Designing a minibinder against a Janthinobacterium efflux protein

The target is an outer membrane efflux protein from Janthinobacterium sp. AD80.

Target sequence: MARAEQGTRADLASTLPRIANAQRTLALLEEQERKMAFVVRGGAIQYEAGRRNLQQIIQTRDTYFTIQQRRIDQQHRLTLAQMRHYALAGQLLAAFGLAQEEK

Starting binder sequence: MKEILKEVKESADALPGNDPVKKLAKELIKIVKKSPSSVSSKELRRLLRKVRRRKRGKPKSQRAKFIISVLISILSHILAKRR

Predicted structure:
């Protein structure tokens, strides 16, 4: 009984740094995605001008799509980490707008 | 302010119209709108079984995987509170 309560409080406390780290990682991926979008646009211009070949453009677009997938995955990871925090805090239903259930 | 339900809806909207995970997400949204207390535990367990079936099918879509995880978490939480 007391051991389970101690474990729950420790688990709850641990979710906050995990959320903060996930937020930091998401921000870094969003920045990478923004930078790569610029590279894709610049590469297309250089290709139209004859300064880059098609293989270079394809590689750049592949890298961009990979970063986008990583960013989406990280967004999902952040949401699931927040849900774990809300569940441990007894607030998961409120986070879904279901506060009436938790009265 | 980012709502988890908004993210679920956006992810479901991005799925193909015939994806069974999309239907499951819409069922959750209906439950949220009606209040879970108005839906029997029997119906909630039925929905949870459907969601677990889709998880066993190992969907390849990142968005479907996310929705399944959210659905299992919230449905299990509601049922656990009802005991």
């Amino acid at each position: 009984m007391a051991r389970a309560e101690q474990g729950t409080r420790a688990d709850l406390a641990s979710t906050l740094p995990r959320i903060a780290n996930a937020q930091r990682t998401l921000a870094l991926l969003e920045e990478q995605e923004r930078k790569m979008a610029f590279v894709v646009r610049g590469g297309a211009i250089q290709y139209e001008a004859g300064r880059r070949n098609l293989q270079q453009i394809i590689q750049t677009r592949d890298t961009y799509f990979t970063i986008q997938q990583r960013r989406i995955d990280q967004q999902h990871r952040l949401t699931l980490a927040q849900m774990r925090h809300y569940a441990l805090a007894g607030q998961l239903l409120a986070a879904f707008g279901l506060a009436q259930e938790e009265k | 302010m980012k709502e988890i339900l908004k993210e679920v809806k956006e992810s479901a909207d991005a799925l193909p119209g015939n994806d069974p995970v999309k239907k499951l997400a819409k069922e959750l949204i209906k439950i949220v709108k009606k209040s879970p207390s108005s839906v029997s535990s029997k119906e909630l367990r039925r929905l949870l079984r459907k969601v677990r079936r889709r998880k066993r099918g190992k969907p390849k879509s990142q968005r479907a995987k996310f929705i399944i995880s959210v659905l299992i978490s919230i449905l299990s939480h509601i049922l656990a509170k009802r005991r």

All structures and binding outcomes described here come from computational prediction rather than measurement.

The first design makes the mutation R63H in the binder's fourth helix and is expected to enhance affinity. Both arginine and histidine only graze the target's I72 and H76, but a hydrogen bond appears elsewhere, between binder S11 and target H76. The benefit may therefore be indirect. This design becomes the current lead.

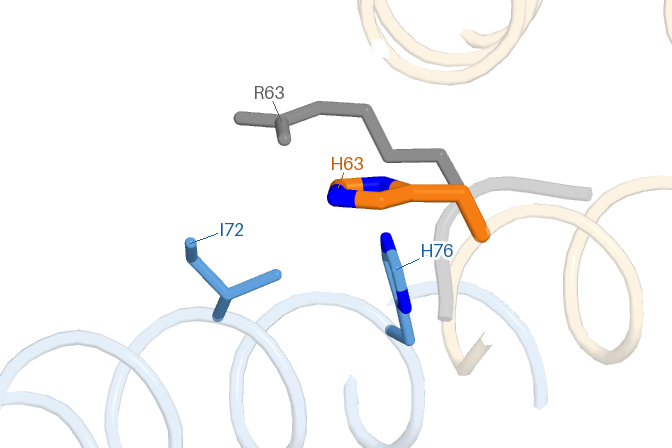
R63H beside target I72 and H76, with the old side chain in gray, the new one in orange and target residues in blue. Here and below, any dashes link polar atoms that lie close in one sampled model; the text follows the consensus of the predictions, so the two can differ.

Mutating I78L, also in the fourth helix, leaves predicted binding about the same. Leucine rests against target L93 just as isoleucine does, suggesting that this hydrophobic contact tolerates either branching pattern. The current lead keeps I78.

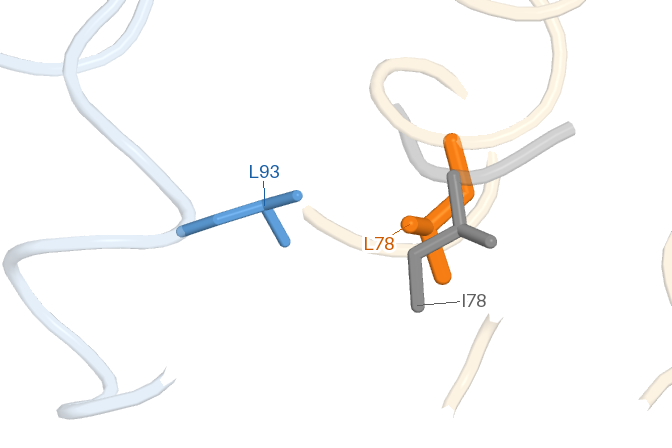
I78L beside target L93.

The next design pairs L5W in the first helix with H77F in the fourth, and its expected affinity is essentially unchanged. Tryptophan keeps leucine's contact with target F96, while phenylalanine keeps target L92 and L93 and adds A87 and G90. Elsewhere, contacts are traded: binder E7, for example, leaves target T79 for Q75. Gains and losses may cancel, and neither mutation is kept.

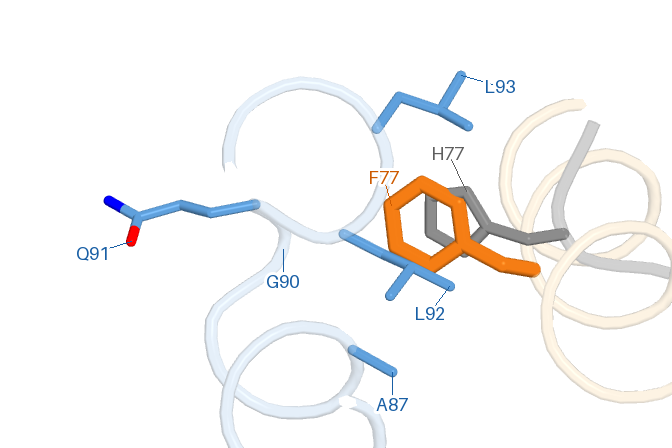
H77F with target A87, G90, Q91, L92 and L93.

Combining E7L with V70L brings a large predicted loss of binding. In the current lead, E7 lies against target T79 and hydrogen bonds to it, while V70 touches target M83. The variant cannot be placed reliably on the target, so its contacts are unknown. Leucine cannot supply that hydrogen bond and might crowd position 70, but the two effects are not separated. Both mutations are dropped.

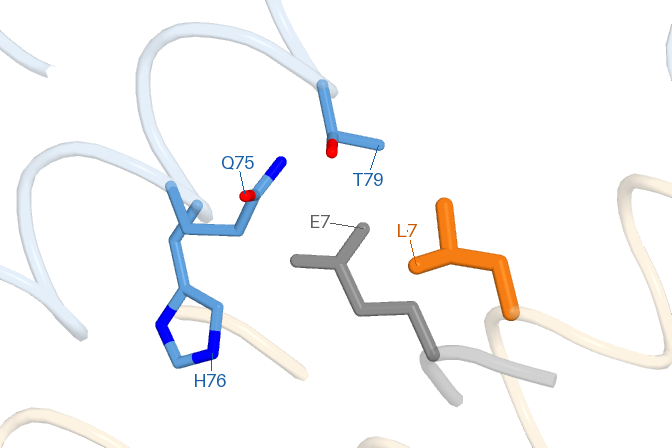
E7L near target Q75, H76 and T79, with the variant overlaid on the earlier design's pose.

M1R together with F66L is predicted to impair binding severely. Before the change, binder M1 touches target A95, and binder F66 spans target H76, T79 and L80. Afterward, no dependable bound arrangement emerges. Leucine may be a poor substitute for the broad aromatic ring, although the new charge at position 1 could also contribute. The current lead stands.

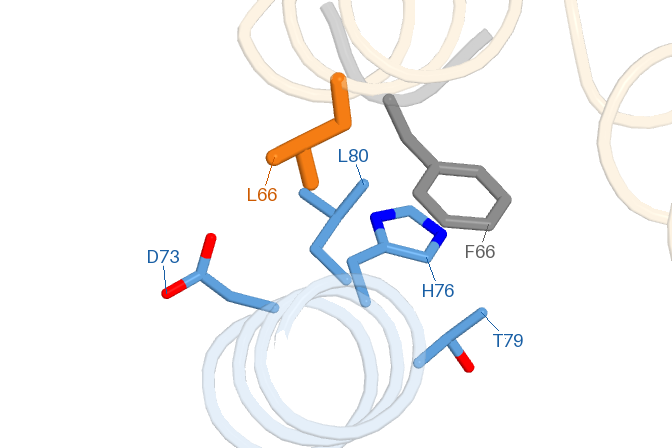
F66L near target D73, H76, T79 and L80, with the variant superimposed on the earlier design's pose.

With S69D in the fourth helix, predicted affinity holds about level. Serine and aspartate both sit against target L80. Burying a charge beside leucine is usually costly, so this tolerance suggests that the position remains partly exposed to water. S69 is retained.

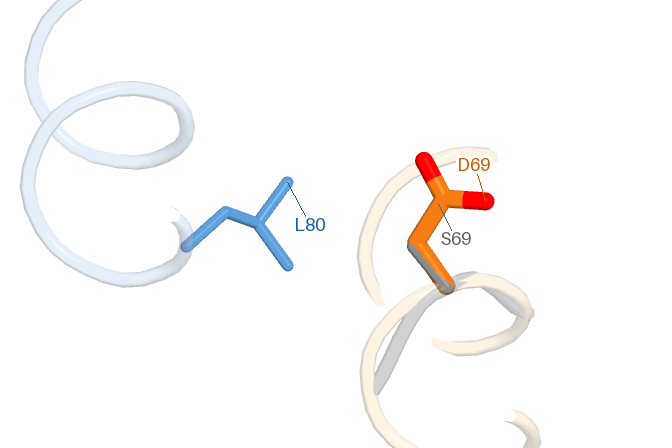
S69D beside target L80.

A design carrying the loop mutation P36H along with F66L is expected to reduce affinity sharply. Binder P36 normally meets target L98 and E101, and binder F66 covers target H76, T79 and L80, but the variant's placement is too uncertain to reveal new contacts. F66L has now accompanied two large predicted losses with different partners, making it the likely cause, though it is not tested alone. Neither mutation carries forward.

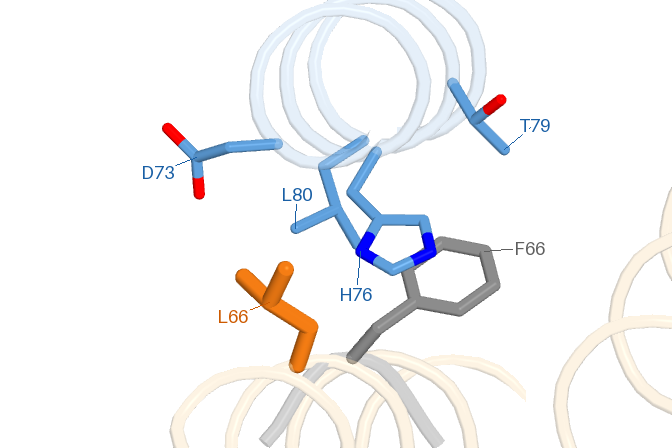
F66L with target D73, H76, T79 and L80, shown by laying the variant onto the earlier design's pose.

K2S near the binder's N terminus, combined with S73I in the fourth helix, is predicted to boost binding. K2 only brushes target A95, whereas S2 settles against target F96. Likewise, S73 hardly reaches target M83 and L92, whereas I73 packs against M83, a good chemical match between nonpolar side chains.

Elsewhere, binder Q62 gains a hydrogen bond to the backbone of target D73, and binder V70 and H77 pick up target F96 and A87, respectively. Binder M1 lets go of target A95. Neither mutation can take sole credit, and both join R63H in the current lead.

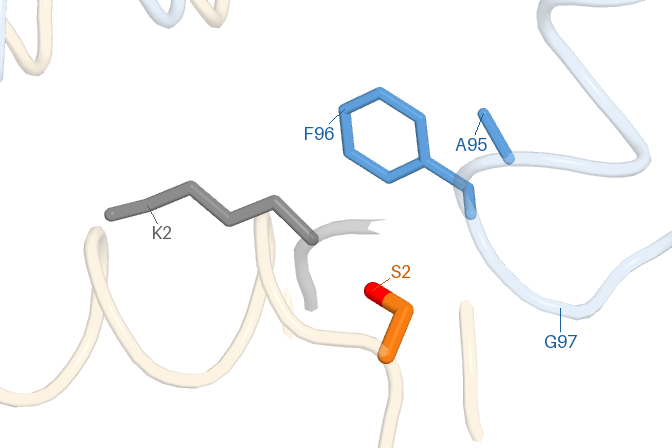
K2S near target A95, F96 and G97, with the old binder overlaid on the new pose.

The mutation F66N produces a large predicted loss of affinity. Phenylalanine covers target H76, T79 and L80, but the smaller, polar asparagine reaches only H76. Binder S11 and Q62 also lose their hydrogen bonds to the target, and new contacts from binder H63 and I78 do not compensate. Because this mutation comes alone, it is direct evidence that position 66 matters, probably because the ring fits this face of the target helix and steadies its neighbors. F66 stays.

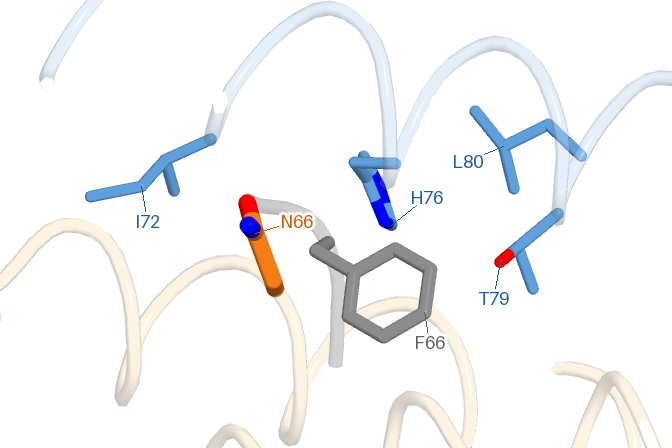
F66N with target I72, H76, T79 and L80.

S11D, in the first helix, makes little difference to expected affinity. Aspartate preserves the hydrogen bond to target H76 and adds packing against it, while binder Q62 loses its bond to the backbone of target D73. Either small polar residue appears able to partner the histidine. The current lead keeps serine.

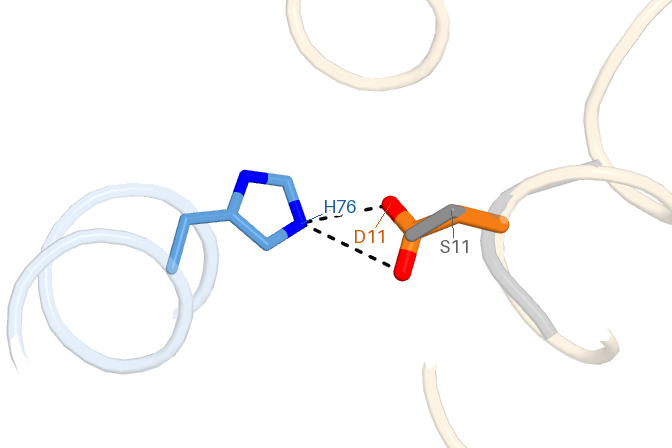
S11D beside target H76.

In a binder loop, S35H is predicted to leave binding much as it is. Histidine leans on target E101, which serine only skims, but neighboring binder P36 loses its own contact with E101. One contact seems simply to replace another, and the mutation is not adopted.

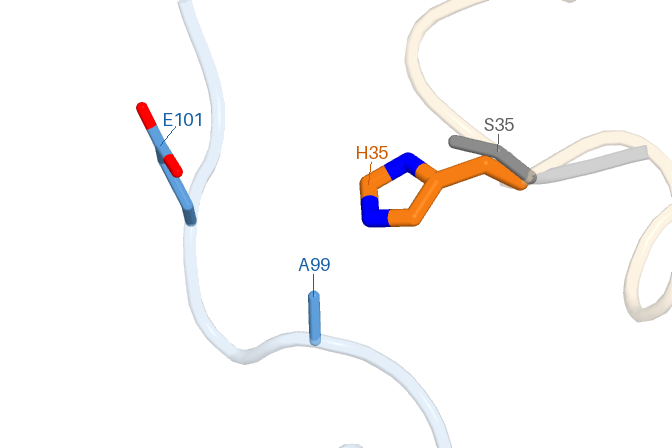
S35H near target A99 and E101.

At the same position, S35D also gives no clear predicted gain or loss. Aspartate makes no lasting contact with the target, and binder P36 again parts from target E101. Like charges may keep aspartate and glutamate apart, but touching E101 appears to matter little. S35 remains.

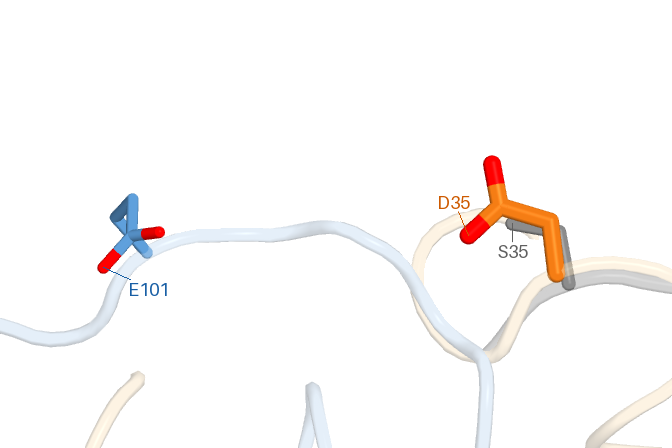
S35D near target E101.

Pairing E7L with F66W is predicted to diminish binding. L7 still touches target T79 but cannot hydrogen bond to it through its side chain. W66 retains the contacts with target H76, T79 and L80 and adds a hydrogen bond to the H76 backbone. However, binder Q62 loses its hold on target Q69, I72 and D73. The larger ring may shift this end of the helix, though E7L could share responsibility. Both mutations are set aside.

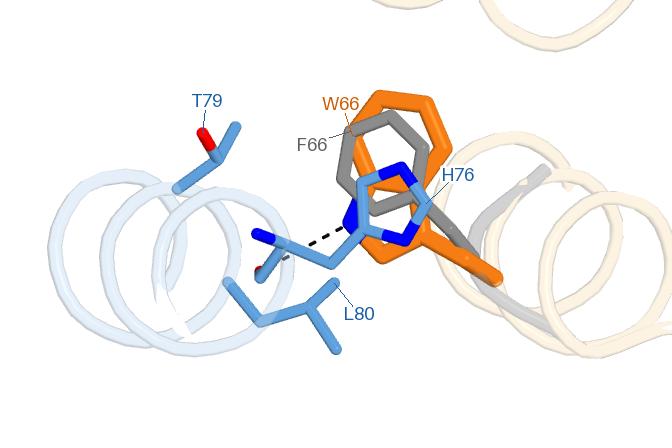
F66W with target H76, T79 and L80.

For E7K combined with S69I, expected affinity stays close to that of the current lead. Lysine touches target Q75 in place of T79, and isoleucine keeps the contact with target L80. Among other shifts, binder Q62 loses its hydrogen bonds while binder S2 gains one to the backbone of target A95. The E7 and Q62 bonds thus seem dispensable in this setting, so their loss alone may not explain earlier results. Neither mutation is kept.

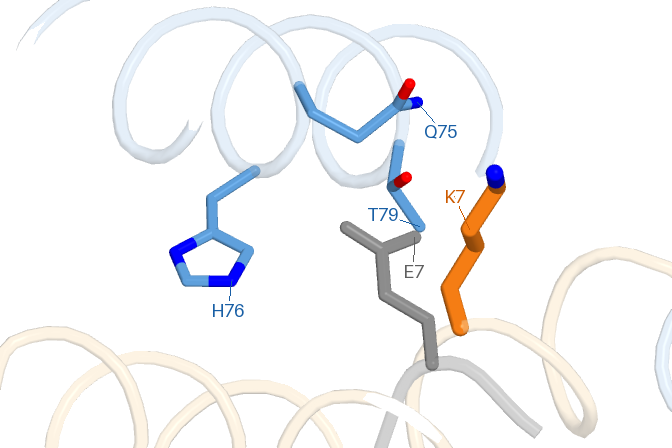
E7K near target Q75, H76 and T79.

The fourth-helix mutations I73Y and K81E together are expected to reduce affinity. Tyrosine extends beyond target M83 to A87 and L92. K81 lightly touches target L93 and E102, whereas E81 grazes only L93. Binder E7, P36 and Q62 each lose a contact, although others form. Tyrosine may be too bulky, or glutamate may be repelled by target E102, and this design cannot distinguish the two. The current lead is unchanged.

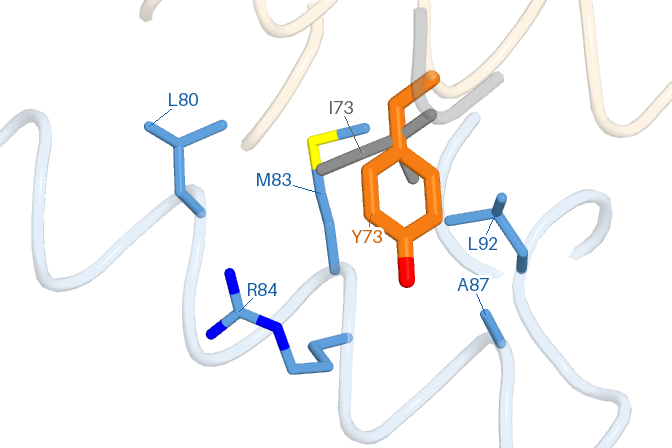
I73Y with target L80, M83, R84, A87 and L92.

I73M alone has little effect on predicted binding. Methionine keeps the contact with target M83 and adds R84, while binder H77 loses target A87. A flexible nonpolar chain apparently serves about as well as a branched one, and I73 is retained.

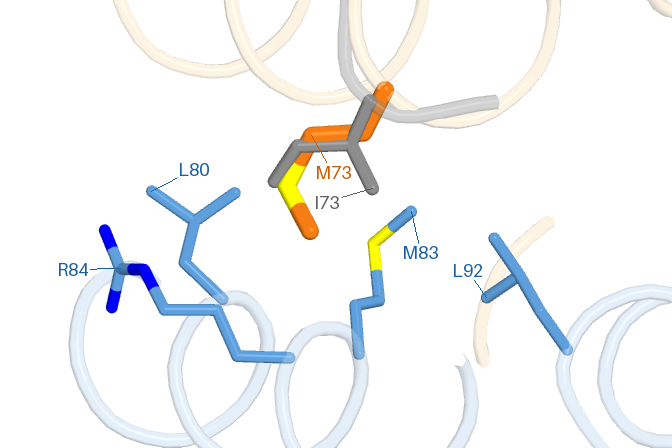
I73M with target L80, M83, R84 and L92.

The best design overall carries K2S, R63H and S73I. It shows a large predicted gain in binding over the starting design, and its interface is modelled with confidence.

Final binder sequence: MSEILKEVKESADALPGNDPVKKLAKELIKIVKKSPSSVSSKELRRLLRKVRRRKRGKPKSQHAKFIISVLIIILSHILAKRR

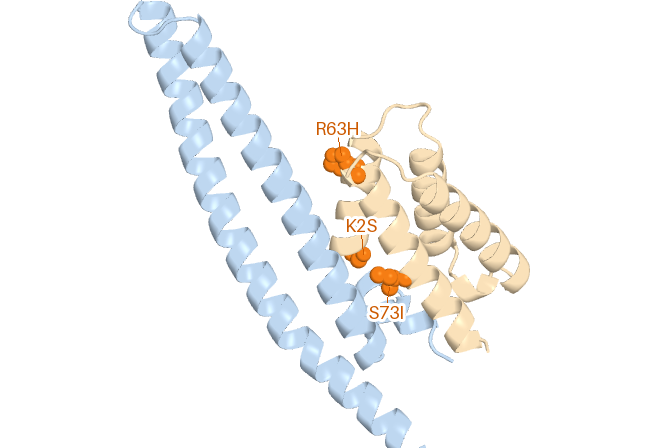
The final complex, with the target in pale blue, the binder in pale orange and side chains that differ from the start as orange spheres.

For this target, the predictions favor a mostly hydrophobic face built on the binder's fourth helix. The clearest preference is phenylalanine at position 66, covering target H76, T79 and L80. Binder V70, I73, I74 and H77 continue that face across target M83, A87, L92, L93 and F96, with isoleucine or methionine suiting position 73. Nonpolar I4 and L5 of the first helix join small S2 around target F96, while binder V32 and P36 meet target L98.

Polar contacts complete the interface. Serine or aspartate at binder position 11 pairs with target H76, and binder E7 and Q62 supply hydrogen bonds that appear replaceable. Histidine is favored over arginine at position 63, while positions 35, 69 and 78 tolerate the substitutions tried without a predicted gain. The predictions argue most strongly against replacing F66, and also against combining E7L with V70L or I73Y with K81E. They favor side chains that fit the existing surface, since reaching more target residues does not by itself raise expected affinity.